# Mutational analysis of a nanobody designed against a DUF1569 protein

The target was a DUF1569 domain-containing protein from an Acidobacteriota bacterium. The site comprised a hydrophobic stretch of short helices and loops, a proline-rich loop and a neighbouring histidine cluster.

Target sequence: MKSLFDKSSRESLIQRMQKLDAQTPPKWGKFNSGQMLAHLSDSLRMAQGKLSVAPRISPLRIWPINSLIIYWMPFPKGAPTAPELISRPAGSIDQERTDLAGLIDEFSTRSSQTDWPEHPAFGRLNAQDWSVLAYKHIDHHLTQFGV

Starting nanobody (VHH) sequence: QVQLVESGGGLVQPGGSLRLSCAASGSSSGAVLWGWYRQAPGKQRELVAHILSGGITAYADSVKGRFTISRDNAKNTVYLQMNSLKPEDTAVYYCNEYTLRELFAFFEGEDPNTSWGQGTQVTVSS

The two are predicted to dock like this:
């Protein structure tokens, strides 16, 4: 199973990130590549508890819907993105790539953590759930940009 | 554009039963999940039950064994059978439906719950 705790999964994501430049167009949606990387960085900051996103009334908070979304259902193209997770102007593509790589590495050190922040849509998640969600999210947006 | 209309609420004594209906009208495609929510005065809206297009159901712990969600595909109607009602079940009940894209909009931190119906009042009182 692909996750941010899996080294080969992280290496694959990082290699895909190297293929982006500032002019790489999205296959769908309104992001440019720098904004997309910044969005992913902010999602990982949310997982650290360093960025707050308002809780949602959500069907994803209850079993088995949560598990189906996290582990089984594919992420559909064109899903909208929360305004709170686009909270700042993006820096240069090189800086955003470096920042995201650092956040992925930091995430990988937390496989034994038990006090994760509450997800705004899923509510309470364990380390494995967070790691699979994070991989799935990064993979989705890299795919959005054809890499 | 889908419009959802809740009905079937009323006043009932503790231990009684009610059956709620949620009818969908207008243009609709791709919904894969239907759910019931409720909101008591002064409280946040909470999930009660949901059903997937494949028939998988899920329930809040507070209603398990007492409530049953079902769907009639031919009538495009979702039902909530409520048995053994308690005063704590007193609330306005709302339904909603979601496409797969909308479920993943929650994942991205969006709130696809942009329009709720008027709901249907359930009051459990002696």

Residues are numbered sequentially along each chain, not by an antibody scheme. Initially, the binder's framework, CDR1 and CDR2 lay against target I57–I65, while CDR3 extended to target M73–T81 and the histidines.

All structures and outcomes were computed, and none of these nanobodies was made or assayed. Each trial mutated the reference, meaning the best design so far, and was compared with it. Mutations were carried forward only where stated.

## 1. A58Y/F104W/F106V/E108Q

Binder A58 touched target I62, F104 lay among target I69, M73–P76 and K136, and F106 covered target R56 and S58–L60. Binder E108 hydrogen-bonded to target H39, H137 and H141. The variant ranked far worse. It could not be placed reliably on the target, and no single mutation could be blamed.

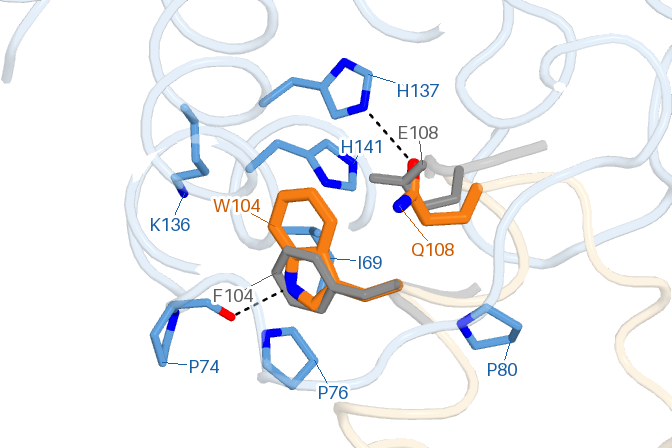
F104W/E108Q near target I69, P76, H137 and H141, with old side chains gray, new ones orange and target residues blue. Only one of the repeated predictions is pictured each time, with dashes for its possible hydrogen bonds; the text follows the consensus of the predictions, so the two can differ.

## 2. V32I/R101K

V32 in CDR1 had no persistent contact, while R101 in CDR3 touched target P76 and G78, hydrogen-bonding to the latter's backbone. Predicted binding was improved, and the variant became the reference. Binder I32 remained uninvolved, K101 kept only target P76, and E108 gained target T81. The arginine's hydrogen bond thus appeared dispensable, although the contacts did not clearly explain the gain.

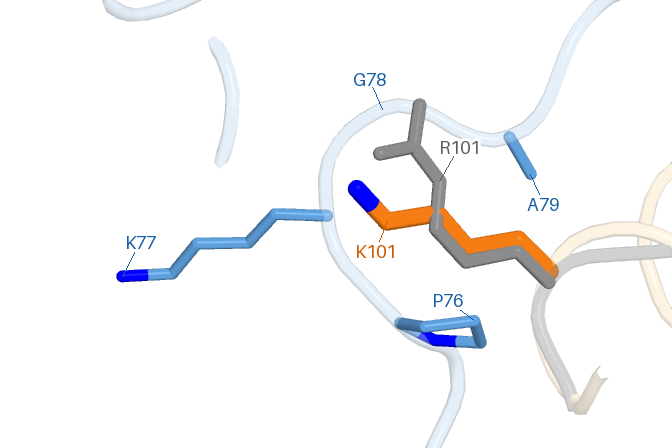
R101K beside target P76–A79.

## 3. F104H

F104 in CDR3 nestled among target I69, M73–P76 and K136. Its replacement was inferior by the score. The histidine retained target F75 and P76 and reached A79 and H140, but gave up the rest. A smaller, more polar ring probably filled this largely hydrophobic pocket less well.

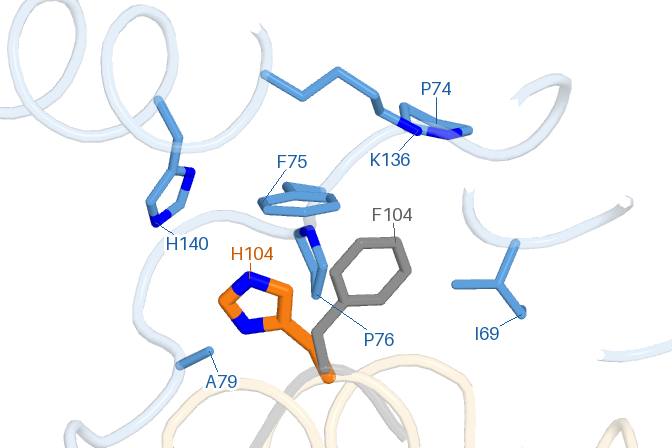
F104H among target I69, F75, P76, A79 and H140.

## 4. L103Y/E108L/G109K/D111N

In CDR3, L103 touched target L60 and I69, E108 engaged the target histidines, and G109 and D111 contacted target R56. The result was a large predicted loss, with no dependable binding geometry. Leucine cannot reproduce glutamate's side-chain hydrogen bonds, and lysine may have repelled target R56, but neither effect was isolated.

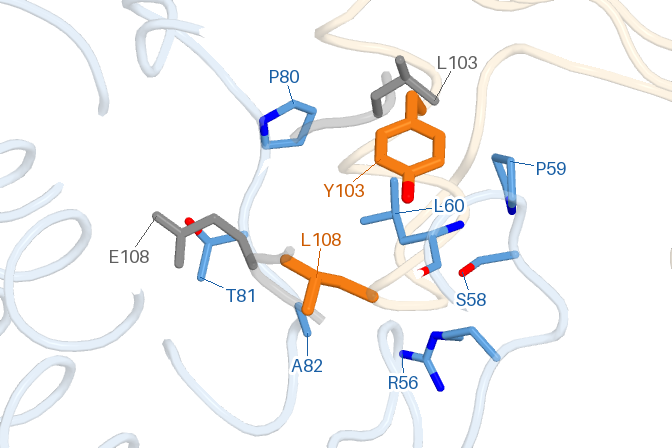
E108L/L103Y laid onto the reference pose, with target R56, S58–L60 and P80–A82.

## 5. L52I/F104V/E110D/D111N

Binder L52, E110 and D111 touched target I65, P80 and R56, respectively, and binder F104 occupied its hydrophobic pocket. Predicted binding was greatly reduced. Binder I52 kept its contact, D110 shifted to target A82 and L85, and N111 only grazed the surface. Like histidine before it, binder V104 lost target I69, M73, P74 and K136, suggesting that an underfilled pocket contributed.

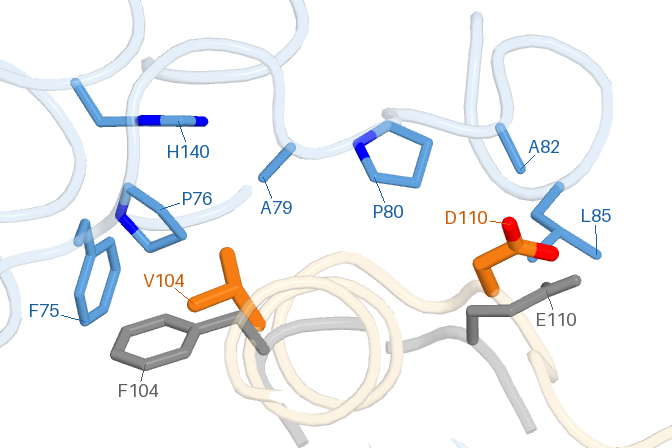
F104V/E110D with target F75, P76, P80, A82 and L85.

## 6. L103R/A105L

In CDR3, L103 rested against target L60 and I69, and A105 against target P80. The pair was far inferior by the score, and no convincing complex emerged. A charge on a hydrophobic patch, crowding at the proline, or both may have been responsible.

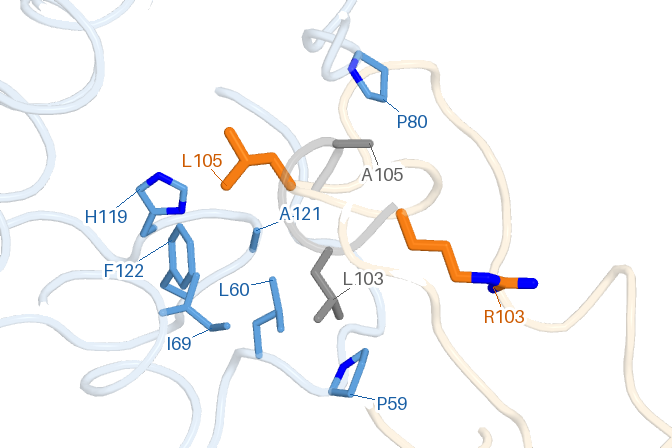
A105L/L103R near target L60, I69, P80 and F122.

## 7. L100E/E108G

Binder L100 touched target M73 and P76, while E108 bonded to the target histidines and also contacted target F75 and P80–A82. This variant ranked far below the reference. Binder E100 kept only target M73, and G108 made just glancing contacts. New CDR3 backbone hydrogen bonds to target R56 apparently could not offset the loss of the histidine bonds and of several nonpolar contacts.

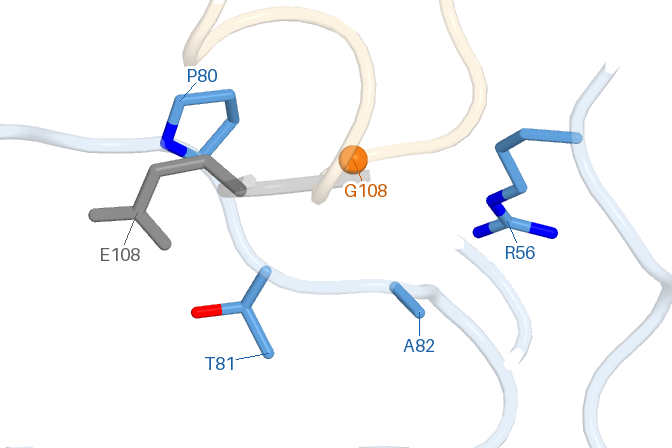
E108G with the old binder laid onto the new pose, near target R56 and P80–A82.

## 8. E108I/G109V

Binder E108 held the target histidines, and the backbone of binder G109 hydrogen-bonded to target R56. A large predicted loss followed. Both new residues merely brushed the target, and those hydrogen bonds disappeared. Hydrophobic bulk seemed no substitute for the carboxylate, though replacing a flexible glycine could also have strained the loop.

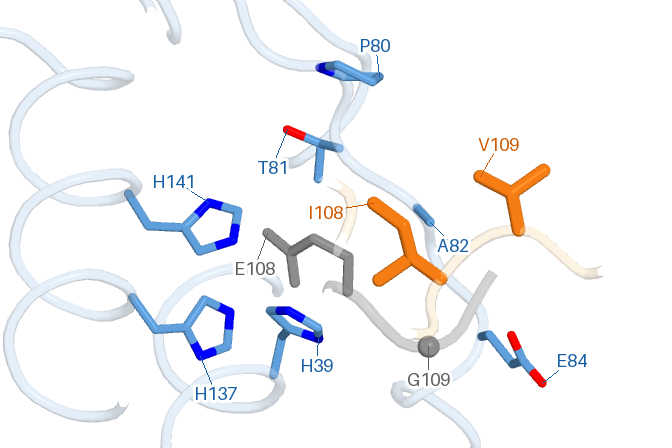
E108I/G109V with target H39, P80–A82, H137 and H141.

## 9. E110F

E110 in CDR3 touched only target P80. The mutant was superior by the score and became the reference. The phenylalanine spread across target P80, T81 and A82, while binder E108 gave up target T81 and a backbone hydrogen bond with target A82. An aromatic ring probably covered this proline-containing segment better than a charged side chain had.

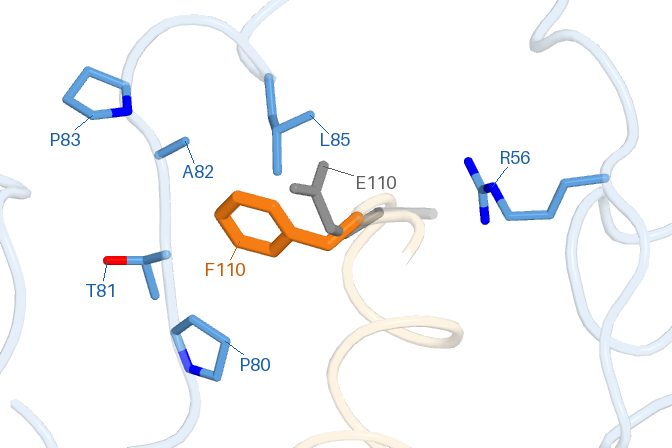
E110F beside target P80–P83 and L85.

## 10. I56L/A105Y/F106R/G109N

Binder I56 touched target P64 and L68, and A105 touched target P80. Binder F106 covered target S58–L60 and, like G109, bonded through its backbone to target R56. Predicted binding fell sharply, leaving the binder's placement uncertain. Arginine beside target R56 and a bulky tyrosine against target P80 were plausible but inseparable causes.

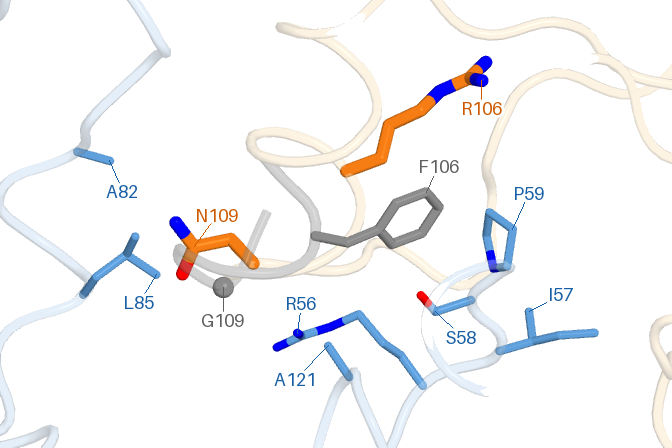
F106R/G109N laid onto the reference pose, with target R56–P59, A82 and L85.

## 11. N113S

N113 in CDR3 made only marginal contact with target I57 in the reference. The serine variant ranked worse. The new residue had no lasting contact, and packing shifted elsewhere, including the separation of framework Y37 from target I57. These small changes offered no clear explanation.

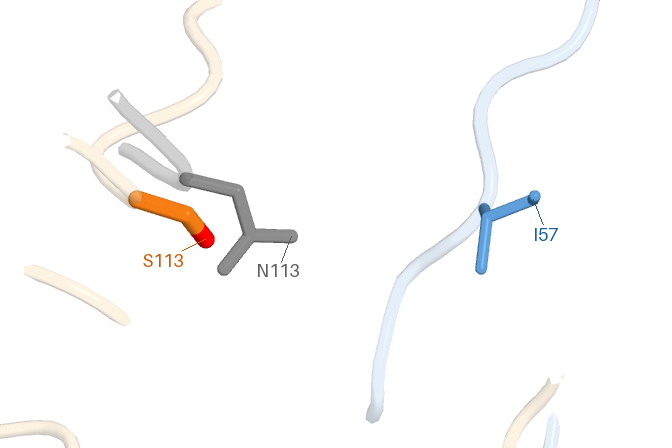
N113S near target I57.

## 12. L52F/K101E

L52 in CDR2 now touched target M73, and K101 in CDR3 touched target P76 and G78. Predicted binding was essentially unchanged, so the reference stood. Binder F52 added target I65 and L68, and E101 added target A79. Either both mutations were nearly neutral or their effects cancelled.

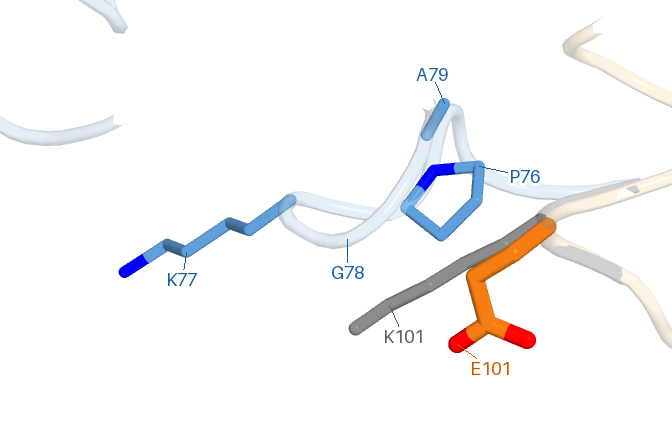
K101E beside target P76–A79.

## 13. L52F/L100A/F107I/N113D

Binder L52 touched target M73, L100 touched target M73 and P76, and N113 skimmed target I57. Binder F107 lay against target F75, F122, L133 and H137. The combination gave a predicted gain and became the reference.

Binder F52 settled on target I65 and L68, while I107 kept target F75 and F122 and exchanged its other partners for target L60. Binder A100 and D113 made little or no contact. A better hydrophobic fit at binder position 52 or 107 was plausible, but credit could not be assigned individually.

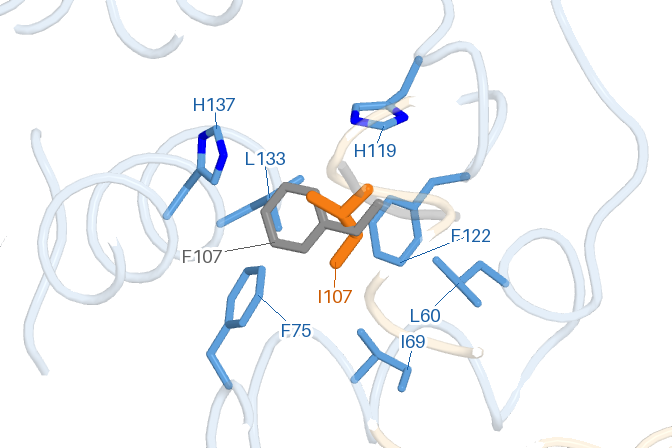
F107I among target L60, F75, F122, L133 and H137.

## 14. A58I

A58 in CDR2 sat against target I62 and I65. This single mutation ranked far worse. The isoleucine added target P64, but binder I56 lost target P64 and L68, and framework L47 lost target P59. The larger side chain probably wedged its neighbours away from a closely fitting surface.

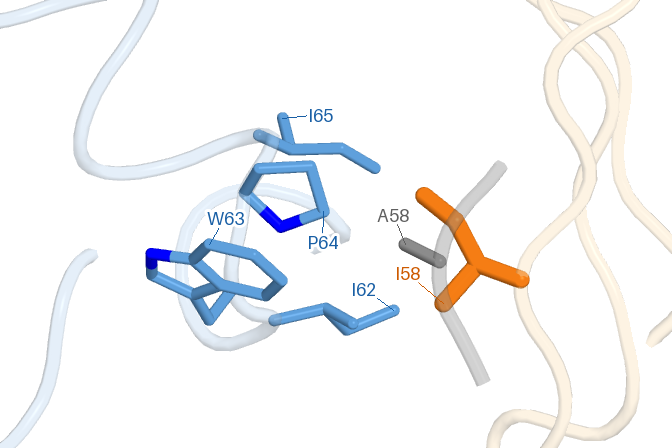
A58I against target I62–I65.

## 15. F52L/K101E

Binder F52 covered target I65 and L68, and K101 touched target P76 and G78. Predicted binding was reduced. Binder L52 kept only target I65, and E101 traded target G78 for A79. Together with trial 12, this was consistent with a preference for binder F52, K101 or both, although neither was isolated.

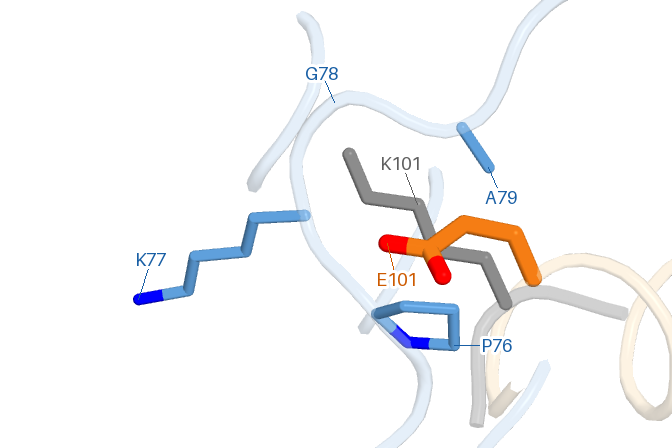
K101E with target P76, K77, G78 and A79.

## 16. F106I/D111V

In CDR3, F106 lay across target R56 and S58–L60, while D111 lightly contacted target R56. The variant was far inferior by the score. Binder I106 made only a backbone hydrogen bond to target R56, and V111 had no persistent partner. Loss of the ring's broad packing seemed the likelier cause, though removing the charge near the arginine may have contributed.

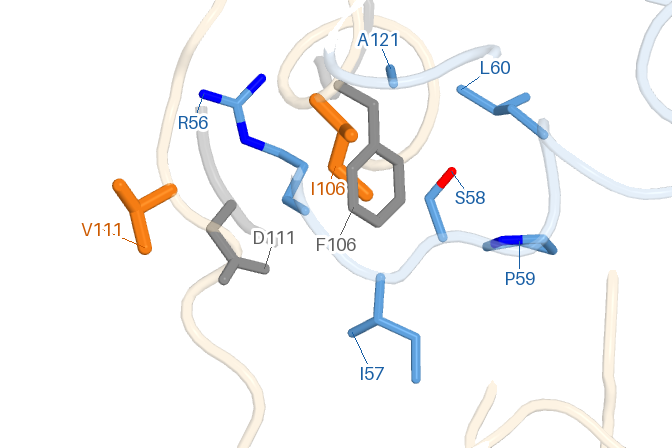
F106I/D111V near target R56–L60.

## 17. A58L/K101Y

Binder A58 touched target I62 and I65, and K101 touched target P76 and G78. The outcome was a large predicted loss. Both residues nevertheless gained contacts: binder L58 reached target W63 and P64, and Y101 reached target A79 and hydrogen-bonded to the target K77 backbone. Framework L47, however, moved from target I57–P59 to I62. As in trial 14, bulk at binder position 58 probably disturbed the surrounding fit.

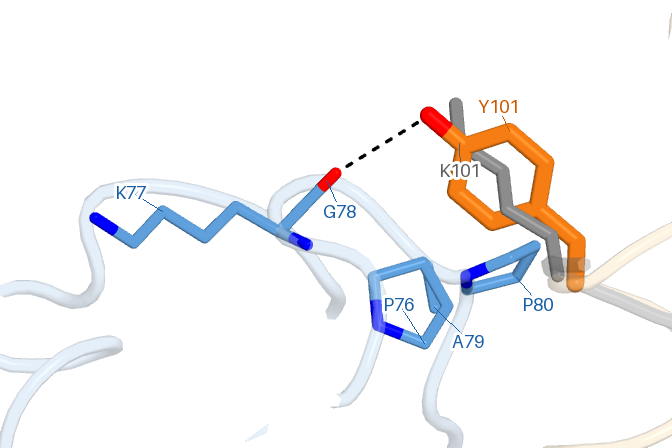
K101Y beside target P76–P80.

## Final design and interface preferences

The best design came from trial 13 and carried V32I/L52F/L100A/R101K/F107I/E110F/N113D. It ranked far better than the starting nanobody, and its interface was predicted with confidence.

Final sequence: QVQLVESGGGLVQPGGSLRLSCAASGSSSGAILWGWYRQAPGKQRELVAHIFSGGITAYADSVKGRFTISRDNAKNTVYLQMNSLKPEDTAVYYCNEYTAKELFAFIEGFDPDTSWGQGTQVTVSS

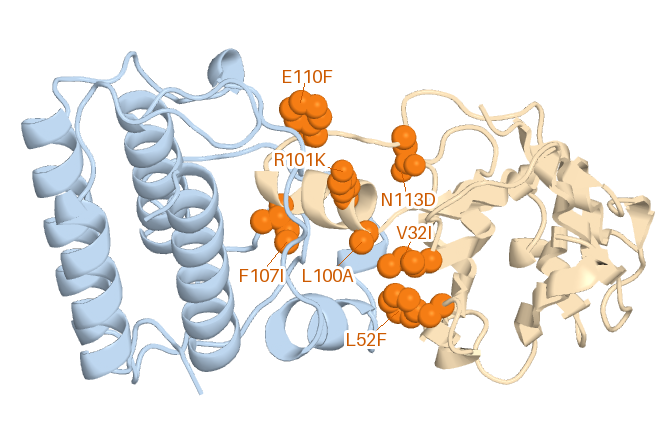
The final complex, with the target pale blue, the binder pale orange and side chains that differ from the start as orange spheres.

The predictions favored a largely hydrophobic CDR3 surrounding a polar anchor, binder E108, which hydrogen-bonded to target H39, H137 and H141. Every variant lacking this glutamate ranked far worse, although each carried other mutations too. Single mutations supported phenylalanine at binder position 104, against target I69 and M73–P76, and at position 110, against target P80–A82. Evidence from combined mutations was consistent with keeping binder F106 over target R56 and S58–L60, an aliphatic L103, a small A105 and a flexible G109. Binder position 107 accommodated either phenylalanine or isoleucine beside target F75 and F122.

In CDR2, the predictions favored a small alanine at position 58 against target I62 and I65, and allowed an aromatic residue at position 52 against target I65 and L68. They disfavored bulk at binder position 58, smaller or more polar residues at 104, serine at 113, and combinations that put positive charge at 103, 106 or 109. Extra contacts at one position brought no predicted benefit in the variants where neighbouring framework and CDR2 residues were displaced by a bulkier residue 58.